# Nanobody mutations against a bacterial translation elongation factor-like protein

The target was a bacterial translation elongation factor-like protein: MFSEGVRSDQVVGEITHFFPRIQVVVVKMLKGSMRMGDRVRIKGKTTDFTQPVRSMQIESVDVKVVRKGQIIGLKVEQEARVGDKVYKLP

The starting binder was a nanobody, numbered sequentially along its chain: QVQLVESGGGLVQAGGSLRLSCAASGIDFEEMVMGWYRQAPGKERELVAGIIASPVISYYADSVKGRFTISRDNAKNTVYLQMNSLKPEDTAVYYCAAGPDDDYDYDYWGQGTQVTVSS

The predicted pose of the binder on its target:
């Protein structure tokens, strides 16, 4: 069974902060890219959910693509925790 | 001693603009999430806009997105709310808030400034 589904080469970022009222996480992009409409999995010890990328910001500006090295705000559909990983799904 | 002092409220016609200011003192301004909340008579206080210091991230209630702009001036320890295309439903007391996180229990609140939008 392929229930784990996520490989390390799909990791694109790590969550460094969560703002619960606005449902936004700060993501440090670690490798690859993430685009509007991509499906992502946010996973950690107590967190595991998937969602489409619906909103991303860099420096208060909405962006459509983000890449390694950038620090971004990502709108999330569920709660996440510092240290959770962001995976880009095929 | 922490102080958040709002200014810039008043009476304005629908379609008009106002700019609110919140001067902060006694806090580590560059480390704080700053926000604007509003409360209309008989309604619960609601988030209008907020701005995170690092990285800089701004966010808005759906009802004001595209019309309101939040900004901060770290040199003046001041956060602003530019309100354009004002509507009667924007009528409320507007409060500045500051805290290390954007949760509902912000550490510090201003006294509020009245905004009244007439049709």
């Amino acid at each position: 069974m392929f229930s784990e589904g996520v490989r390390s080469d799909q990791v694109v970022g790590e969550i460094t902060h969560f703002f619960p009222r606005i449902q936004v996480v700060v993501v440090k992009m670690l490798k690859g890219s993430m685009r509007m409409g991509d499906r992502v999995r946010i996973k950690g010890k107590t967190t595991d959910f998937t969602q489409p990328v619906r909103s991303m910001q860099i420096e208060s500006v909405d962006v459509k693509v983000v890449r390694k090295g950038q620090i971004i705000g990502l709108k999330v559909e569920q709660e996440a925790r510092v240290g959770d990983k962001v995976y880009k799904l095929p | 001693q922490v102080q958040l002092v709002e200014s810039g409220g008043g009476l304005v016609q629908a379609g008009g603009s106002l700019r609110l200011s919140c001067a902060a003192s006694g806090i580590d301004f560059e480390e704080m999430v700053m926000g604007w909340y509003r409360q209309a008579p008989g309604k619960e206080r609601e988030l209008v806009a907020g701005i995170i210091a690092s990285p800089v991230i701004s966010y808005y209630a759906d009802s004001v997105k595209g019309r309101f702009t939040i900004s901060r001036d770290n040199a003046k320890n001041t956060v602003y709310l530019q309100m354009n295309s004002l509507k009667p439903e924007d009528t409320a007391v507007y409060y500045c808030a500051a805290g290390p996180d954007d949760d509902y229990d912000y550490d510090y609140w201003g006294q509020g400034t009245q905004v009244t939008v007439s049709s």

All structures and binding outcomes were computational predictions, and none was measured.

(1) Mutating binder Ser58 to Thr in CDR2 left predicted affinity about unchanged, so the starting design remained the reference, the best design so far. Ser58 had hydrogen-bonded to target Gln57 and Ser60, whereas Thr58 bonded to Gln57 alone. Elsewhere, binder Pro55 lost contact with target Ile71, while CDR3 gained hydrogen bonds to target Arg21 and Glu79. These gains and losses may have offset each other.

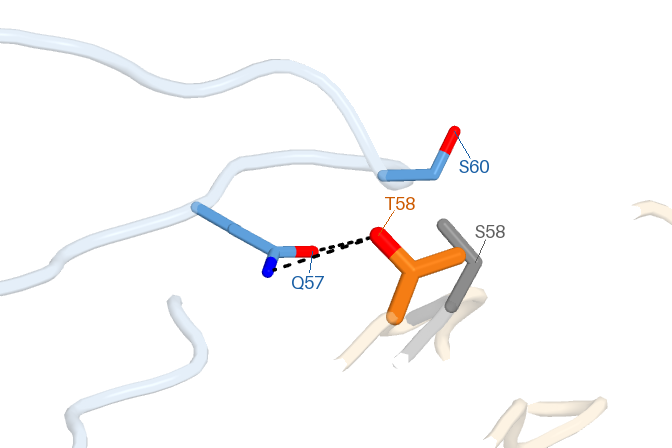
Ser58 to Thr beside target Gln57 and Ser60, with the old side chain in gray, the new one in orange and target residues in blue. Only one of the repeated predictions is pictured each time, with dashes for its possible hydrogen bonds; a bond that most other predictions lack is treated as absent in the text.

(2) The candidate with Tyr59 to Arg in CDR2 was predicted to bind worse and was dropped. Tyr59 had rested against target Ile22, and no reliable pose emerged for the mutant. An aromatic ring probably suited that hydrophobic side chain better than a flexible, charged arginine did.

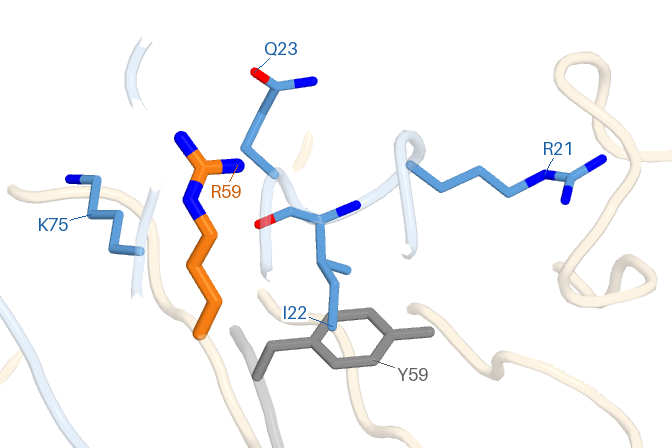
Tyr59 to Arg, with target Arg21, Ile22, Gln23 and Lys75.

(3) Asp101 to Phe and Asp103 to Glu, both in CDR3, together lowered predicted affinity and were not kept. Asp101 had only grazed the target stretch from His17 to Pro20, and Asp103 had no consistent partner. The mutant's placement was uncertain, and these sparse contacts did not explain the loss.

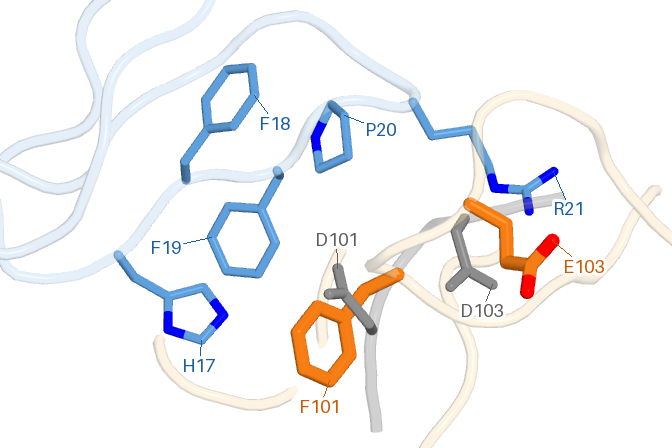
Asp101 to Phe and Asp103 to Glu, with target His17 through Arg21.

(4) Combining Ser58 to Tyr in CDR2 with Asp101 to Thr in CDR3 was predicted to be damaging, and the reference stood. A bulky ring may have fitted poorly where serine had hydrogen-bonded to target Gln57 and Ser60. However, the candidate had no dependable pose, and the CDR3 mutation could also have been responsible.

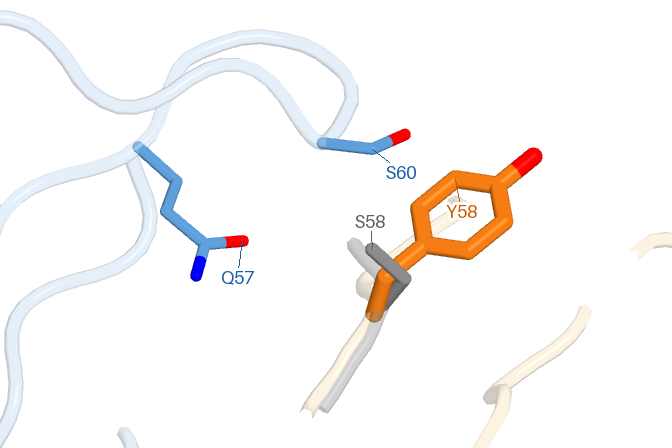
Ser58 to Tyr, with target Gln57 and Ser60.

(5) Tyr104 to Arg in CDR3 was predicted to be tolerated, but offered no advantage and was not adopted. Both side chains made only glancing contact with target Arg21. In this setting the position seemed to contribute too little for a swap from aromatic to charged to matter.

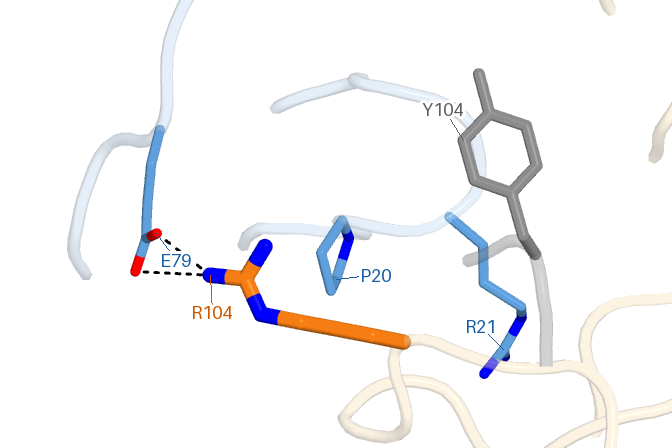
Tyr104 to Arg near target Pro20, Arg21 and Glu79, with the earlier binder overlaid on the candidate's pose.

(6) A candidate carrying Pro55 to Tyr in CDR2 and Asp102 to Glu in CDR3 ranked lower and was set aside. Pro55 had sat against target Val26 and Ile71, while Asp102 had brushed target Pro20. Replacing a compact, rigid proline could have disturbed that hydrophobic contact or the loop's shape, but the new pose was uncertain and neither mutation was tested alone.

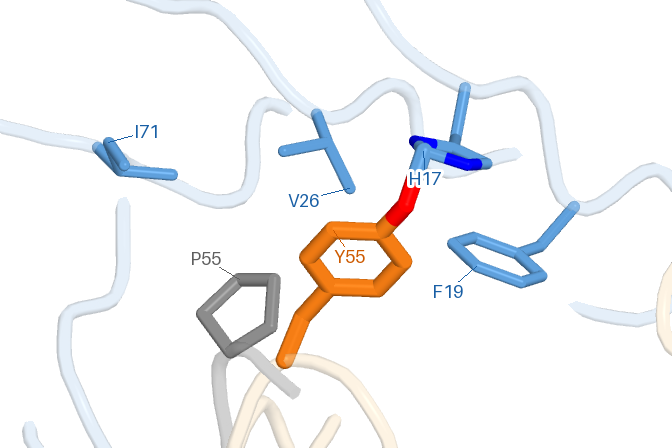
Pro55 to Tyr, with target His17, Phe19, Val26 and Ile71.

(7) With Ser58 to Ala in CDR2 and Tyr104 to Phe in CDR3, predicted affinity was about the same, and the reference was retained. Ala58 kept the backbone hydrogen bond to target Gln57 and lay against Ser60 instead of bonding to it. Binder Phe104 met target Pro20 and formed a backbone hydrogen bond to Arg21. The serine hydroxyl thus appeared dispensable, unless the CDR3 contacts had compensated for its loss.

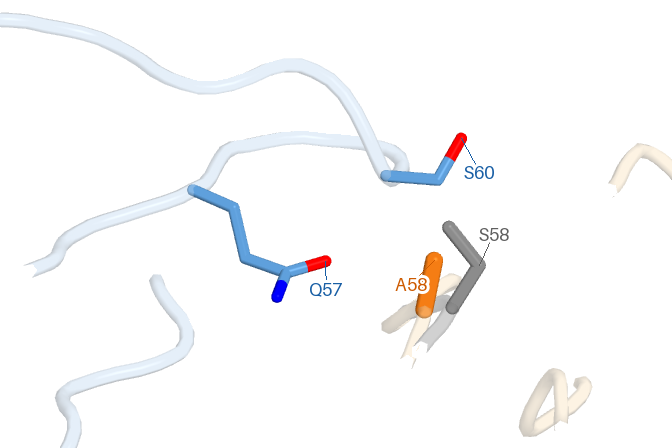
Ser58 to Ala, with target Gln57 and Ser60.

(8) Predicted affinity was lower for Ile52 to Arg in CDR2 paired with Tyr106 to Leu in CDR3, so the pair was discarded. Ile52 had contacted target Phe19 and Ile22, and Tyr106 had lain against target Arg21. A long, charged side chain on that hydrophobic patch was a plausible cause, although the mutant could not be placed reliably and the two effects were not separated.

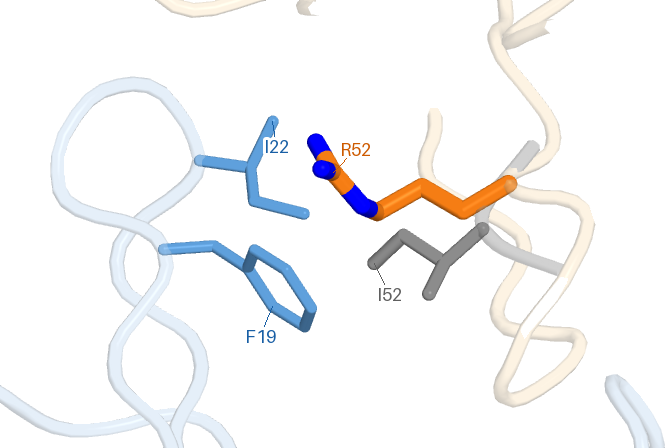
Ile52 to Arg, with target Phe19 and Ile22.

(9) Asp102 to Phe in CDR3 was predicted to be damaging and was not carried forward. Aspartate had only skimmed target Pro20, and the mutant's binding mode was unresolved, so contacts gave no clear explanation. Together with candidate 6, the result was compatible with a preference for a short polar side chain here.

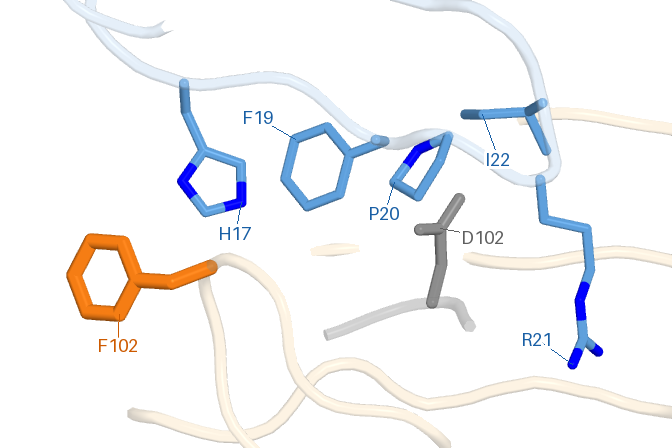
Asp102 to Phe overlaid on the earlier design's pose, with target His17, Phe19, Pro20, Arg21 and Ile22.

(10) Changing Asp101 to His in CDR3 gave a candidate predicted to bind worse, leaving the reference in place. No trustworthy pose was obtained. As in candidates 3 and 4, removing Asp101 accompanied a loss, this time with no other mutation. Its faint contact with target His17 through Pro20 did not account for this, though it might have helped to shape the loop.

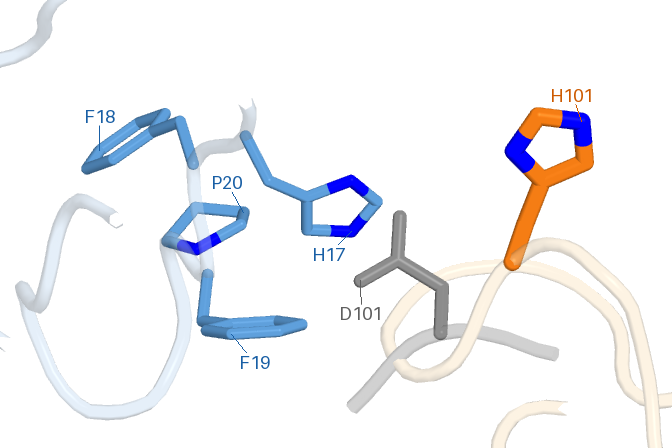
Asp101 to His, with target His17, Phe18, Phe19 and Pro20.

(11) The CDR3 pair Asp103 to Trp and Tyr106 to Phe ranked lower and was dropped. It added a large ring at a position with no steady partner and removed the hydroxyl from the ring beside target Arg21. Without a reliable model of the complex, the loss could not be traced to either change.

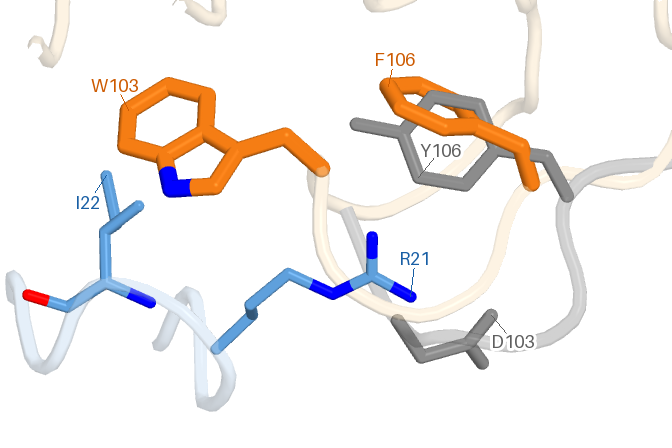
Asp103 to Trp and Tyr106 to Phe overlaid on the earlier design's pose, with target Arg21 and Ile22.

(12) Val33 to Ile in CDR1 and Tyr104 to Leu in CDR3 were together predicted to be tolerated, without displacing the reference. Val33 had contacted target Phe19, and Tyr104 had lightly touched target Arg21. Isoleucine preserved the hydrophobic character of position 33, which fitted a neutral result, but the candidate's own contacts were too uncertain to interpret.

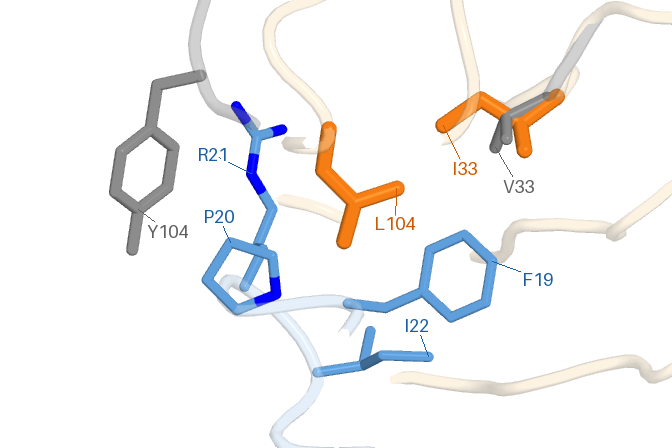
Val33 to Ile and Tyr104 to Leu overlaid on the earlier design's pose, with target Phe19 through Ile22.

(13) Ser58 to Gln in CDR2 lowered predicted affinity and was not kept. Glutamine can form hydrogen bonds, as serine had with target Gln57 and Ser60, yet it yielded no convincing pose. Candidates with Thr or Ala here had held level while those with Tyr or Gln fell, suggesting that small size mattered more than polarity.

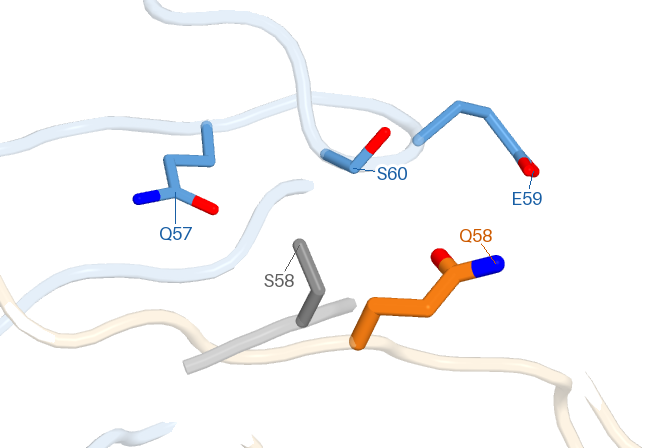
Ser58 to Gln, with target Gln57, Glu59 and Ser60.

(14) The candidate with Tyr104 to Phe and Tyr106 to Leu in CDR3 was predicted to bind better and became the reference. The pose shifted: Leu106 had no steady target contact, while Phe104 settled against target Arg21 and Ile22, with a backbone hydrogen bond to Arg21. Binder Asp102 gained a hydrogen bond to target His17, and binder Ile57 and Asp103 reached target Phe19 and Pro20, respectively. Giving up the ring at 106 may have let the preceding residues fit more closely. Each mutation had appeared with another partner without a gain (candidates 7 and 8), so neither could be credited alone.

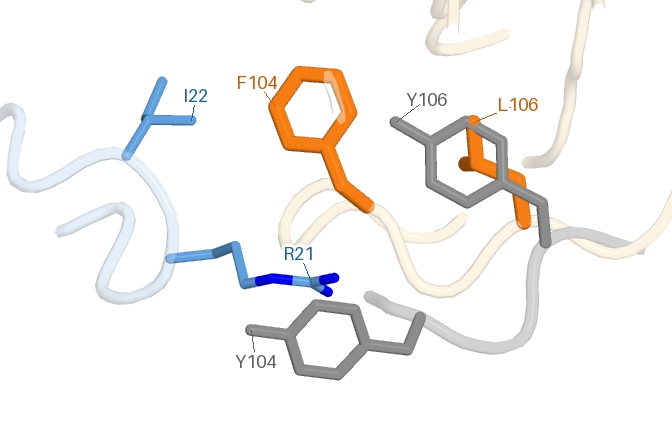
Tyr104 to Phe and Tyr106 to Leu near target Arg21 and Ile22, with the earlier binder overlaid on the candidate's pose.

(15) Ile57 to Arg in CDR2 made predicted affinity far lower than that of the new reference and was rejected. Ile57 had nestled against target Phe19, Val24 and Gln57, whereas the mutant had no well-defined pose. This largely hydrophobic site probably could not accommodate arginine's length and charge.

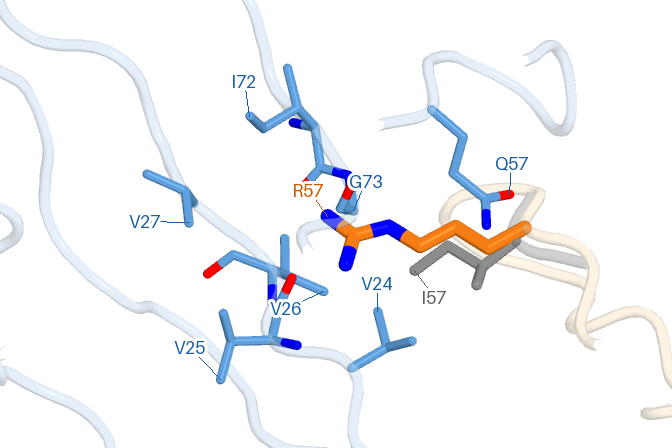
Ile57 to Arg overlaid on the earlier design's pose, with target residues including Val24, Val26, Gln57 and Gly73.

(16) Val33 to Ile in CDR1, Val56 to Lys and Ser58 to Thr in CDR2, and Asp103 to Asn in CDR3 were jointly predicted to be advantageous, and all entered the reference. Lys56 kept valine's contact with target Glu59 and its backbone pairing with Ser60, and engaged Ser60 more extensively. Its charge may have suited the acidic Glu59, though no salt bridge was seen between them. Binder Thr58 retained the backbone hydrogen bond to target Gln57 but lost the bond to Ser60. Binder Asn103 still lay against target Pro20 and bonded to the Arg21 backbone, although its own backbone no longer bonded there. Binder Ile33 only grazed target Phe19. Elsewhere, binder Asp105 formed a salt bridge with target Arg21, and binder Ile57 traded contact with target Phe19 for a backbone hydrogen bond to Ser60. The gain could not be assigned to any one mutation.

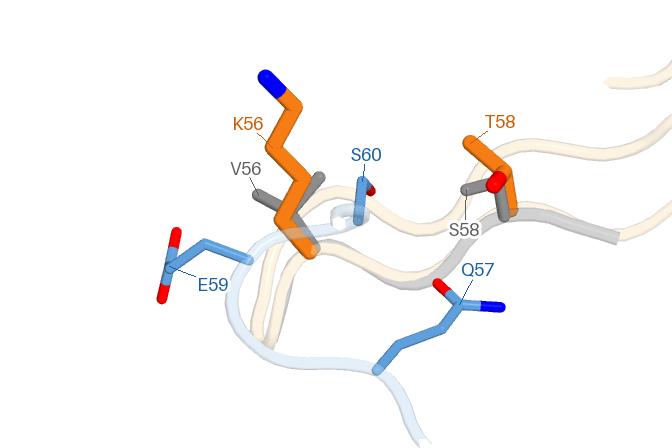
Val56 to Lys and Ser58 to Thr, with target Gln57, Glu59 and Ser60.

(17) Pro100 to Gln in CDR3 ranked higher and was carried into the reference. Neither residue contacted the target consistently, so direct contacts did not explain the gain. Removing proline's backbone constraint may have helped the loop present its neighboring residues.

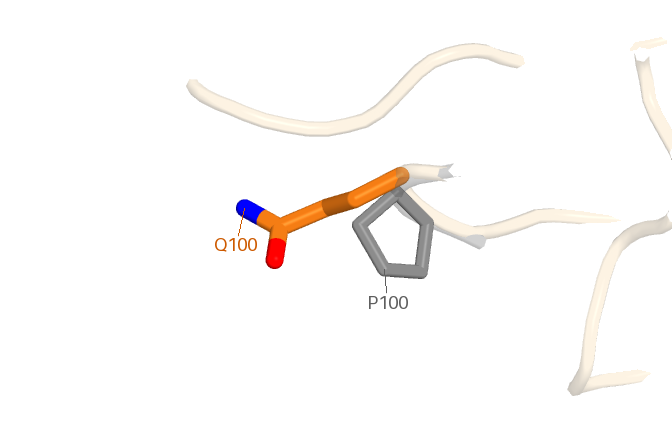
Pro100 to Gln, with no target residue near enough to be drawn.

(18) With Ile52 to Thr in CDR2, predicted affinity was higher, and the mutation was kept. Threonine lay against target Phe19, as isoleucine had. Binder Ile57 regained Phe19, framework Leu47 met target Arg21, and binder Lys56 added a backbone hydrogen bond to target Glu59. The bond from binder Ile57 to target Ser60 and the Asp105 salt bridge were lost. A smaller side chain that was still branched may have let CDR2 sit closer, consistent with the poor result for bulky arginine in candidate 8.

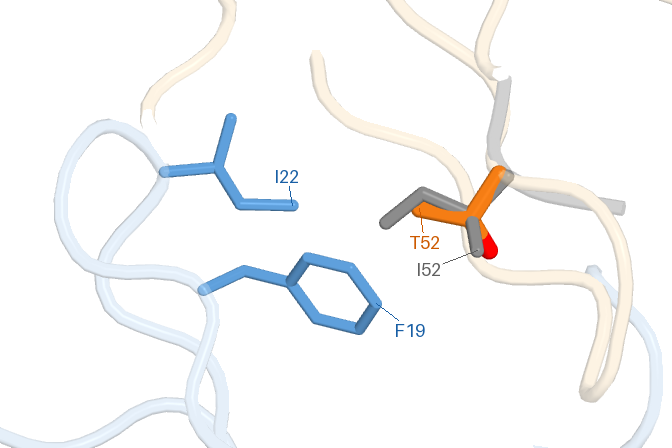
Ile52 to Thr, with target Phe19 and Ile22.

Candidate 18 was the best design overall, had a confidently modelled interface and was predicted to bind far better than the start. It carried Val33 to Ile, Ile52 to Thr, Val56 to Lys, Ser58 to Thr, Pro100 to Gln, Asp103 to Asn, Tyr104 to Phe and Tyr106 to Leu.

Its sequence was: QVQLVESGGGLVQAGGSLRLSCAASGIDFEEMIMGWYRQAPGKERELVAGITASPKITYYADSVKGRFTISRDNAKNTVYLQMNSLKPEDTAVYYCAAGQDDNFDLDYWGQGTQVTVSS

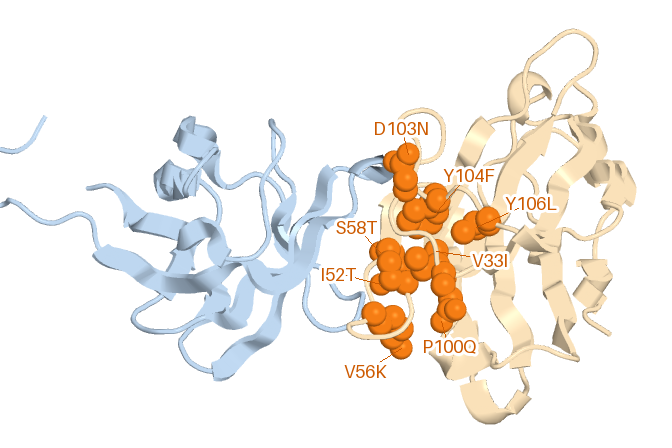
The whole final complex, with the target in pale blue, the binder in pale orange and side chains that differ from the start as orange spheres.

The predictions favored a binder whose CDR2 covered the target's hydrophobic surface: Thr52 on target Phe19, Pro55 on target Val26 and Ile71, Ile57 on target Phe19, Val24 and Gly73, and Tyr59 on target Ile22. That pointed to a small branched side chain at 52, an aliphatic one at 57, an aromatic one at 59 and, less certainly, proline at 55. Alongside, binder positions 56 and 58 held target Gln57, Glu59 and Ser60 largely through backbone hydrogen bonds, with lysine or valine accommodated at 56 and a small residue preferred at 58.

In CDR3, the favored arrangement placed short polar side chains at 102 and 103, with Asp102 bonding to target His17 and Asn103 to the backbone of target Arg21. Phe104, introduced together with Leu106, laid its ring against target Arg21 and Ile22. Glutamine was preferred to proline at 100, and aspartate was best retained at 101, although neither was a main contact. The predictions argued against arginine on the hydrophobic surface, above all at binder position 57, and against large side chains at 58 or 102.